# Fitting a Minibinder to a DUF3846 Protein

A phenylalanine sits on a strand of our target, among valines and a leucine, with charged side chains close by. That patch belongs to a DUF3846 domain-containing protein from Lactobacillus crispatus, and facing it is a 76-residue minibinder with two helices and an arginine-rich tail.

The target: MKDRKIKVVLVDVKKGTAESKVVADSLETYYKLLDCEAIDIAKRTIDGKEHDFIVDDNGLYNNKLVPSVINIDGKVQFVGNVIICNCDLEGIEQSLSSDEVKNILNRTIELHMPQSEQQDEVNSKMVIVD

The starting binder: LLTIAEFLRLAARLLPGDADHPQEAMREIQDLYDEEAAESARRGGDSGEEILRRAVRRYEEQVARRPPRPRRYRRR

Predicted complex (target, then binder):
């Protein structure tokens, strides 16, 4: 039986992108997109609207510590890839609306983080939450 | 004080490997770090690592006083 599809925003720290994407609502899909074996789901608001943020539960240990979500006070909220979606009253992940996607993608900032042990600099987009 | 990169590396090293909701813990530790940094600035001077260690200790004390949070989990 095929999993249902939902429209989300994916923040991909390797590509340095934040983009809308239609994905299966399944653990297997989330593990692939986040490159992980365990997830956590947190809630933050963007422009006063609450959204789910699906993250690698071990992201502090499994990623290169690249920020992907920051708040308006400049505090890093999450590191590594993030999936942003909605959640209904029963706790089931739901699509973002087209307006929500547009609003989220308009609230990004470029990250430039030098790494002293390598010549590579990390260039990624961060989504800004309230 | 610590750069973002230094903060993340040190926080990841200092946070217990069995912490409940580790990325949320990082957020809470940042608030405590800022409080400790402001206090340290008035005293003239701890290193950023010393400030962060106090923030983590305070975080652990706070967590020990509250009930465990269930891990949020989606499986089908």
């Amino acid at each position: 039986m095929k999993d249902r599809k939902i429209k989300v925003v994916l923040v991909d720290v390797k590509k340095g992108t934040a983009e809308s994407k239609v994905v299966a609502d399944s653990l297997e899909t989330y593990y692939k997109l986040l490159d992980c074996e365990a997830i956590d789901i947190a809630k933050r608001t963007i422009d006063g609207k609450e959204h789910d943020f699906i993250v690698d539960d071990n992201g502090l240990y499994n990623n290169k510590l690249v920020p992907s979500v920051i708040n308006i006070d400049g505090k890093v909220q999450f590191v590594g890839n993030v999936i942003i979606c909605n959640c209904d009253l029963e706790g089931i992940e739901q699509s973002l609306s087209s307006d929500e996607v547009k609003n989220i993608l308009n609230r990004t900032i470029e990250l430039h983080m030098p790494q002293s042990e390598q010549q590579d600099e990390v260039n990624s987009k961060m989504v800004i939450v309230d | 004080l610590l750069t973002i990169a230094e903060f993340l590396r040190l926080a990841a090293r200092l946070l217990p490997g069995d912490a409940d909701h580790p990325q949320e813990a990082m957020r809470e530790i940042q608030d405590l770090y800022d409080e400790e940094a402001a206090e340290s600035a008035r005293r003239g001077g701890d290193s950023g690592e010393e400030i962060l260690r106090r923030a983590v200790r305070r975080y652990e004390e706070q967590v020990a006083r509250r009930p465990p949070r269930p891990r949020r989990y989606r499986r089908r």

Every structure and every shift in binding here is computed, with no measurement to confirm it. Each design mutates the best binder so far, which we call the baseline, and is compared with it.

## The tail and the helices

We begin in the binder's tail with R71A/R72L, which is predicted to be neutral. Position 71 trades its salt bridge to target Asp57 for simple packing, while Leu72 settles against target Ile41. New backbone hydrogen bonds along the tail may offset the lost charge pair. The baseline stays.

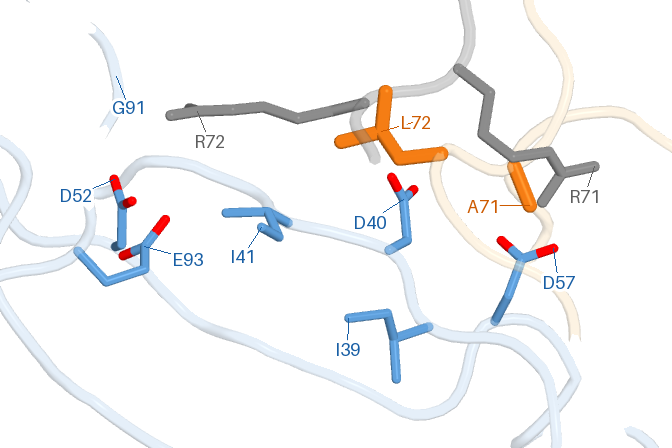
R71A/R72L near target Ile39, Asp40, Ile41 and Asp57, with old side chains gray, new ones orange and target residues blue. Throughout, dashed lines are the polar contacts of just the one model drawn; the text counts only contacts that most of the models share.

P16L/R27L/R76M is predicted to impair binding. Binder Leu27 still touches target Gln77 and removes a positive charge beside target Arg44, while the other new side chains find no lasting partner. Binder His21, however, lets go of target Asp40. We cannot say which mutation is responsible.

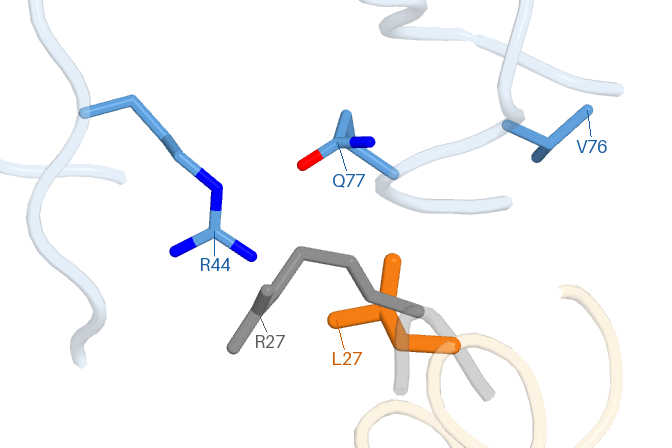
R27L beside target Arg44, Val76 and Gln77.

A12M, in the first helix, is a predicted loss. The alanine rests on target Leu60, whereas methionine reaches target Leu65 and Met113. The binder shifts and its Leu8 loses packing, suggesting that the larger side chain does not fit the original arrangement.

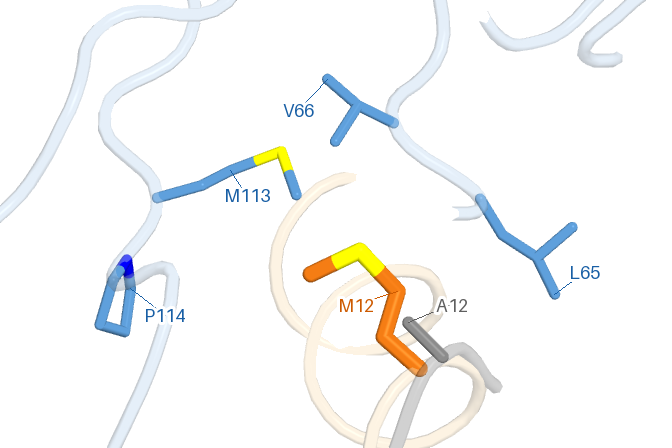
A12M near target Leu65 and Met113, with the old binder overlaid on the new pose.

## The second helix and the target's strands

E24F is predicted to be strongly deleterious. Binder Glu24 forms a salt bridge with target Arg44, and phenylalanine exchanges it for packing on target Asp40, Ala42 and Phe78. The added surface is apparently a poor substitute for complementary charge.

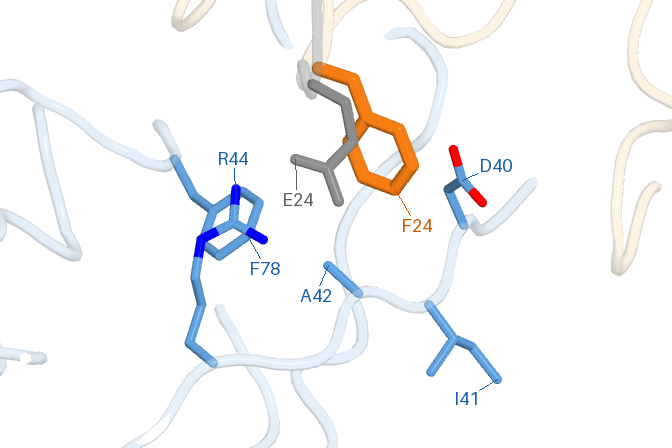
E24F among target Asp40, Ala42, Arg44 and Phe78.

M26W/R72H brings a large predicted loss. In the baseline, binder Met26 lies against target Leu60 and binder Arg72 only grazes the surface. The mutant cannot be placed reliably, so crowding by tryptophan is only a guess.

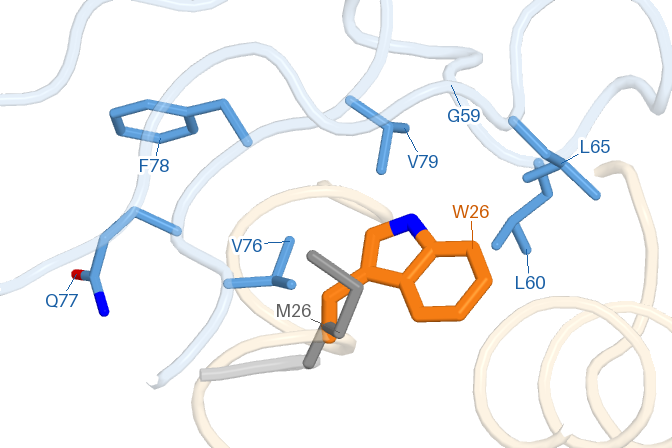
M26W with target Leu60, Phe78 and Val79.

Q23S/R72I/R76L is predicted to bind much more weakly. Binder Gln23 fits against target Val55 and Phe78 and hydrogen-bonds to the backbone of target Asp56 and Val79. The shorter serine turns to target Asp57 instead. In the tail, Ile72 engages target Ile39 and Leu76 stays free. Losing glutamine's reach is a plausible cause, though it is not isolated.

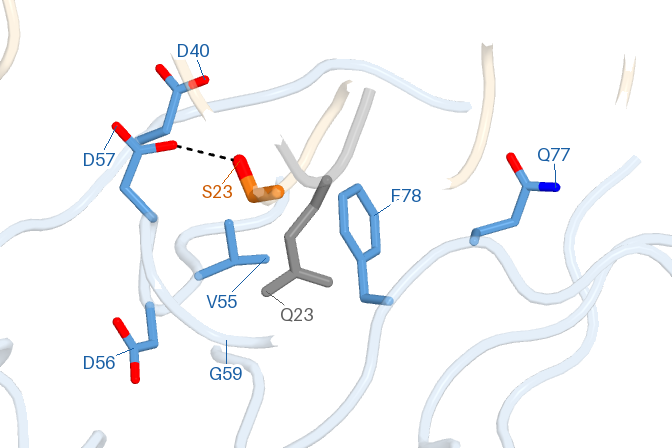
Q23S near target Val55, Asp56, Asp57 and Phe78.

E24L is predicted to destabilize the complex. Leucine gives up the bridge to target Arg44 and hardly reaches its other neighbors. With both an aromatic and an aliphatic replacement faring worse, the charge of binder Glu24 seems to matter.

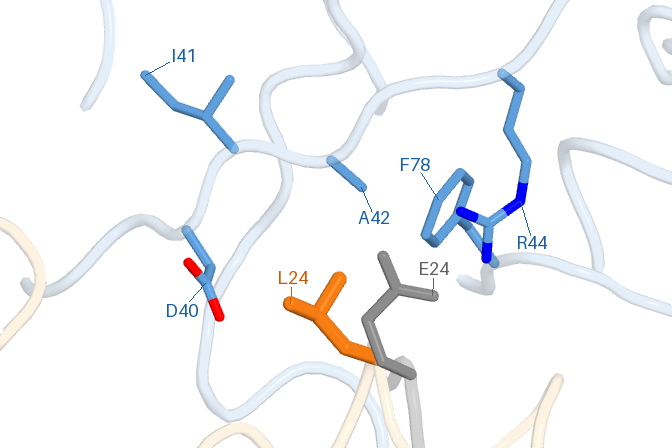
E24L with target Asp40, Ala42, Arg44 and Phe78.

## Around the target's Leu60 and Tyr61

A11L/R76N is predicted to improve binding. Binder Ala11 has no persistent contact, but leucine extends from the first helix to target Leu60, taking over from binder Ala12. Binder Met26 also gains packing on target Phe78 and Val79. Position 76 stays unengaged, so the leucine is the likelier contributor, although neither is tested alone. Both enter the baseline.

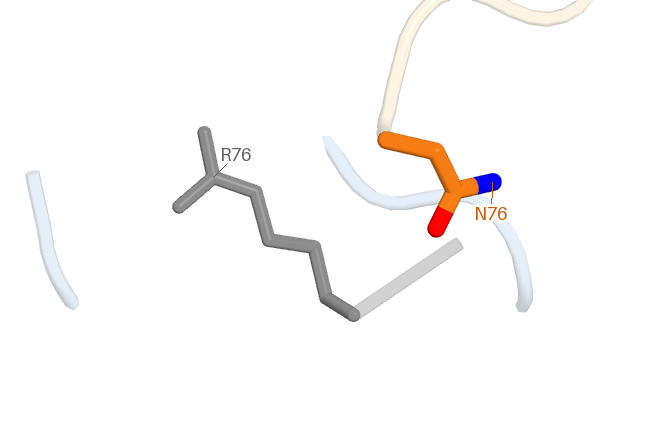
R76N, with the old binder overlaid on the new pose and no target residue close enough to draw.

P16L/H21E/D34Q is predicted to impair binding severely. The original residues supply a backbone hydrogen bond to target Tyr61, a hydrogen bond to target Asp40 and a salt bridge to target Lys75, respectively. Glutamate might repel that aspartate, but no dependable pose emerges to check the idea.

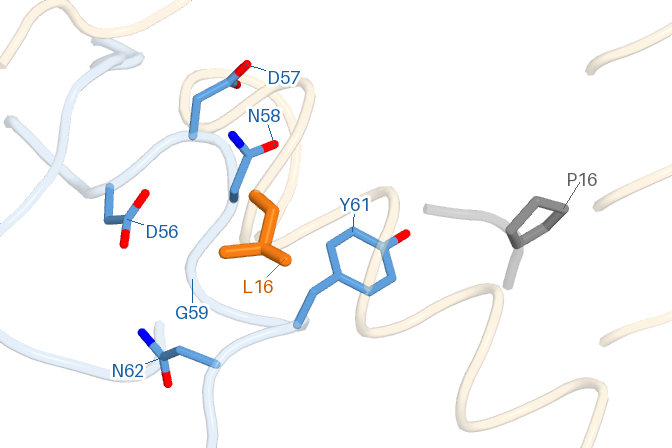
P16L near target Asn58, Gly59 and Tyr61, with the variant overlaid on the earlier pose.

Q23H/Q30M/Y73F is a large predicted loss. Binder His23 loses the hydrogen bond to the backbone of target Val79, and binder Met30 loses the one to target Val76. Both still pack, and Phe73 in the tail even adds contacts. Perhaps covering backbone groups without satisfying them is costly.

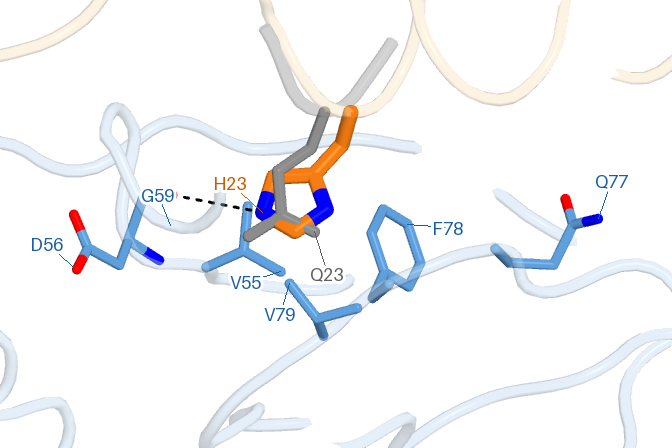
Q23H among target Val55, Asp56, Phe78 and Val79.

R9F/L15Y/Q23T is predicted to be deleterious. The binder adopts a different pose, with its Phe9 on another patch around target Leu27 and Tyr30. Binder position 15 loses its backbone bond to target Tyr61, and Thr23 keeps none of glutamine's contacts, so the new patch apparently fails to compensate.

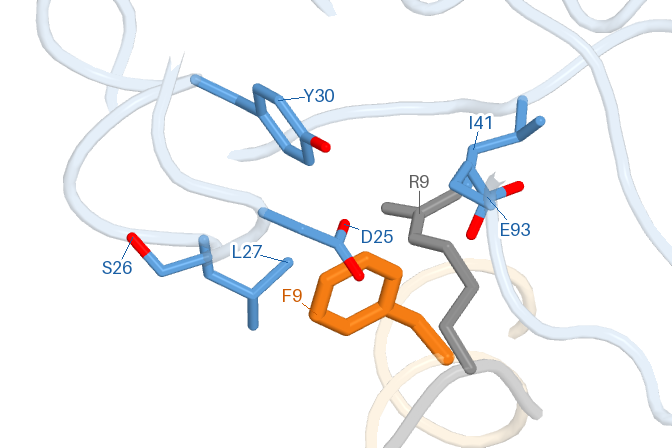
R9F near target Leu27, Tyr30 and Glu93, with the old binder overlaid on the new pose.

## The helices facing target Phe78 and Arg44

A5P/M26L/R27E is predicted to stabilize the complex. Binder Pro5 keeps alanine's contact with target Met113, and Leu26 packs against target Leu60 and Phe78, where methionine lay along target residues 76 to 79. Binder Glu27 touches target Gln77 and ends the like-charge pairing with target Arg44, which plausibly helps. All three mutations are carried forward.

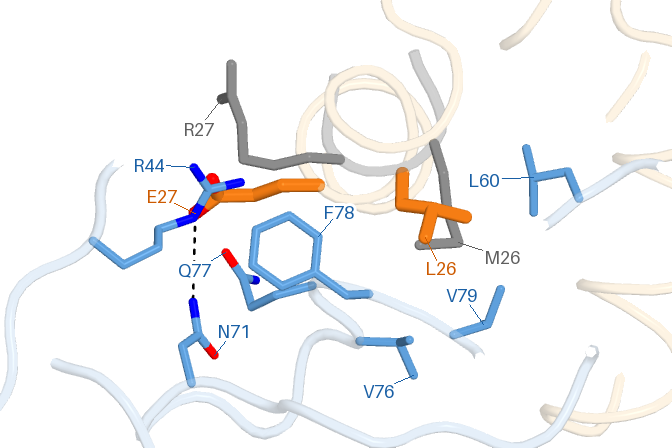
M26L/R27E with target Arg44, Leu60, Gln77 and Phe78.

R13E is predicted to be neutral. Neither side chain at this first-helix position holds on to the target, which may be why reversing the charge matters so little. We keep the arginine.

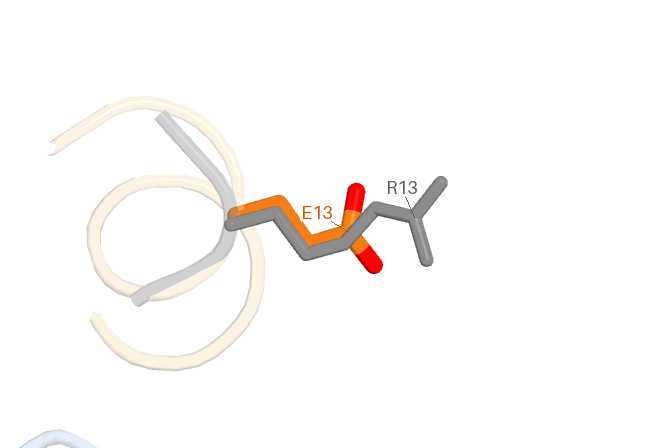
R13E, with no target residue near enough to show.

With L26M, the design is predicted to bind more weakly. This reversion isolates binder position 26: methionine keeps target Phe78 but exchanges target Leu60 for Val79. Branched, less flexible leucine seems the better fit in this baseline.

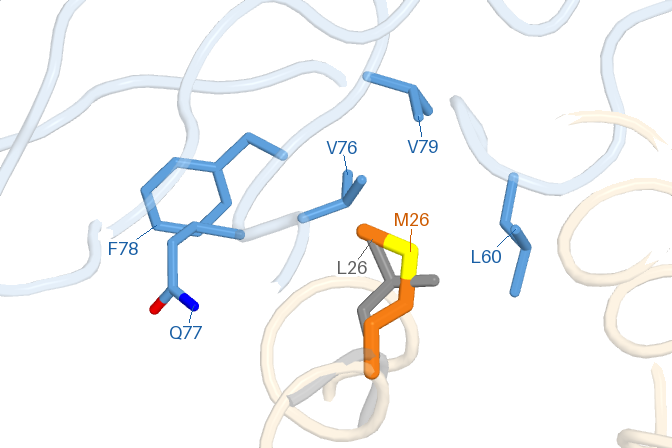
L26M among target Leu60, Phe78 and Val79.

A19V/Q30Y/Y73L is predicted to destabilize the complex greatly. Binder Val19 finds no partner, and Tyr30 keeps its packing but drops the hydrogen bond to the backbone of target Val76. Binder Leu73 abandons tyrosine's hold on target Leu27 and Ile39. Either loss could contribute.

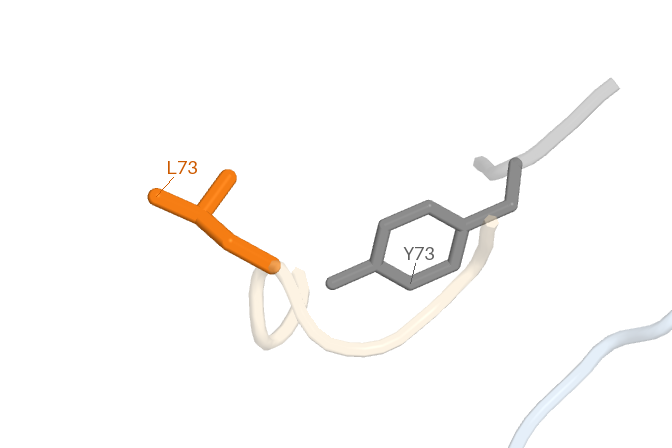
Y73L, with the old binder overlaid on the new pose and no target residue within drawing range.

E27T is a predicted loss. Both side chains touch target Gln77, so packing does not explain it. A reasonable inference is that the binder benefits from a negative charge near target Arg44.

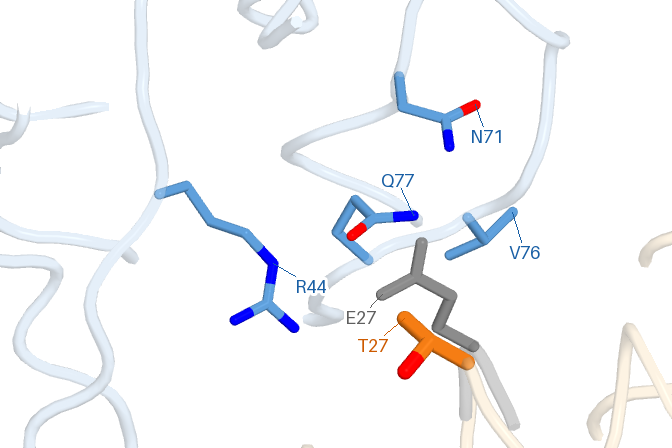
E27T beside target Arg44 and Gln77.

Q23E/Y73I is predicted to be highly deleterious. Glutamate has nearly glutamine's shape, but it lacks the amide's hydrogen-bond donor and brings a negative charge near target Asp40. Binder Ile73 loses tyrosine's contacts, the pose shifts, and binder Glu24 parts from target Arg44. The two mutations' effects cannot be separated.

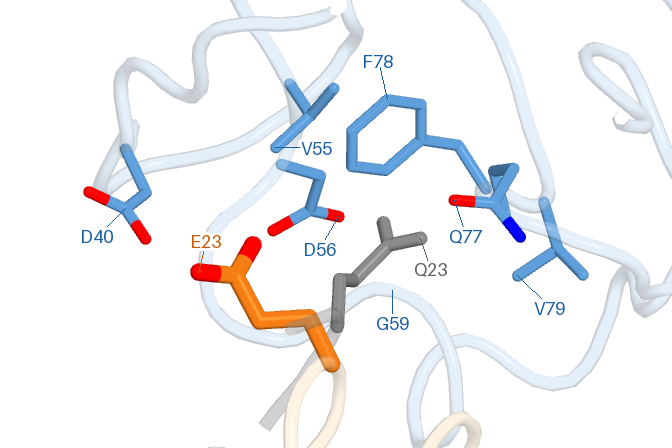
Q23E near target Asp40, Val55, Asp56 and Phe78.

## The connecting loop and the polar rim

A19P is predicted to be beneficial. Like alanine, proline only brushes target Tyr61, but its surroundings change: binder Leu15 meets target Leu60, binder Asp20 meets target Tyr61, and binder His21 leaves target Asp40. Proline restricts the backbone and may hold the loop in a useful shape. It joins the baseline.

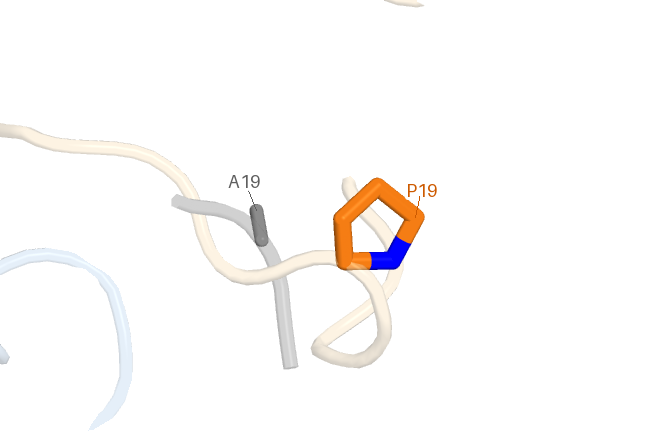
A19P, with the old binder overlaid on the new pose and no target residue close enough to appear.

H21Q/D31Y is predicted to impair binding. Binder Gln21 preserves the backbone hydrogen bond to target Tyr61. Binder Tyr31 replaces a salt bridge to target Lys75 with packing and with hydrogen bonds to target Asn71 and Asp73. The cost may lie in that lost bridge, or in the loop contacts that binder Leu15 and Asp20 give up.

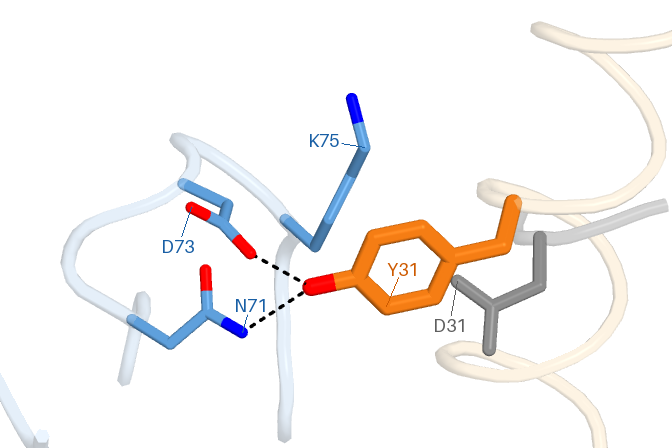
D31Y with target Asn71, Asp73 and Lys75.

## The whole interface

The best design carries A5P/A11L/A19P/M26L/R27E/R76N. Its interface is modelled with confidence, and it is predicted to bind far more tightly than the starting binder.

Its sequence: LLTIPEFLRLLARLLPGDPDHPQEALEEIQDLYDEEAAESARRGGDSGEEILRRAVRRYEEQVARRPPRPRRYRRN

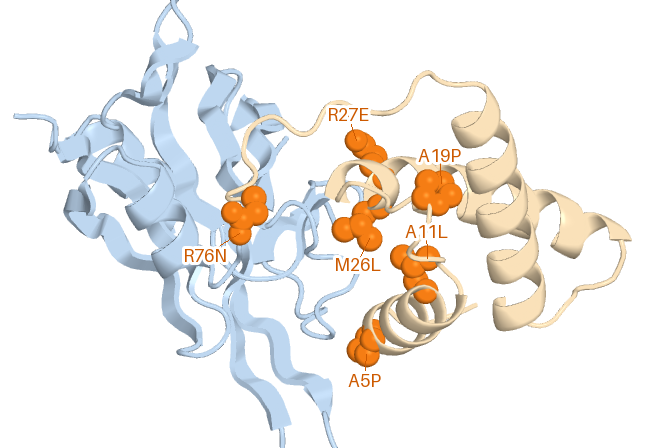
The final complex, with the target pale blue, the binder pale orange and side chains that differ from the start as orange spheres.

So what does this target want? At the center, the predictions favor glutamines at binder positions 23 and 30, which pack while hydrogen-bonding to the target's backbone. In the tail, they favor keeping Tyr73 against target Leu27 and Ile39. All three are changed only alongside other mutations, so that evidence is indirect.

Around target Leu60 and Phe78, the predictions favor moderate hydrophobic side chains: leucine at binder position 26, probably leucine at 11, and a small alanine at 12. They also favor proline at 19 in the connecting loop. At the rim, they favor acids, with binder Glu24 and Glu27 pairing with target Arg44 in the final model, and binder Asp31 and Asp34 with target Lys75.

They argue against trading those salt bridges for hydrophobic surface, adding bulk at binder position 12, placing acids beside target Asp40, or giving up hydrogen bonds to the target's backbone for packing alone.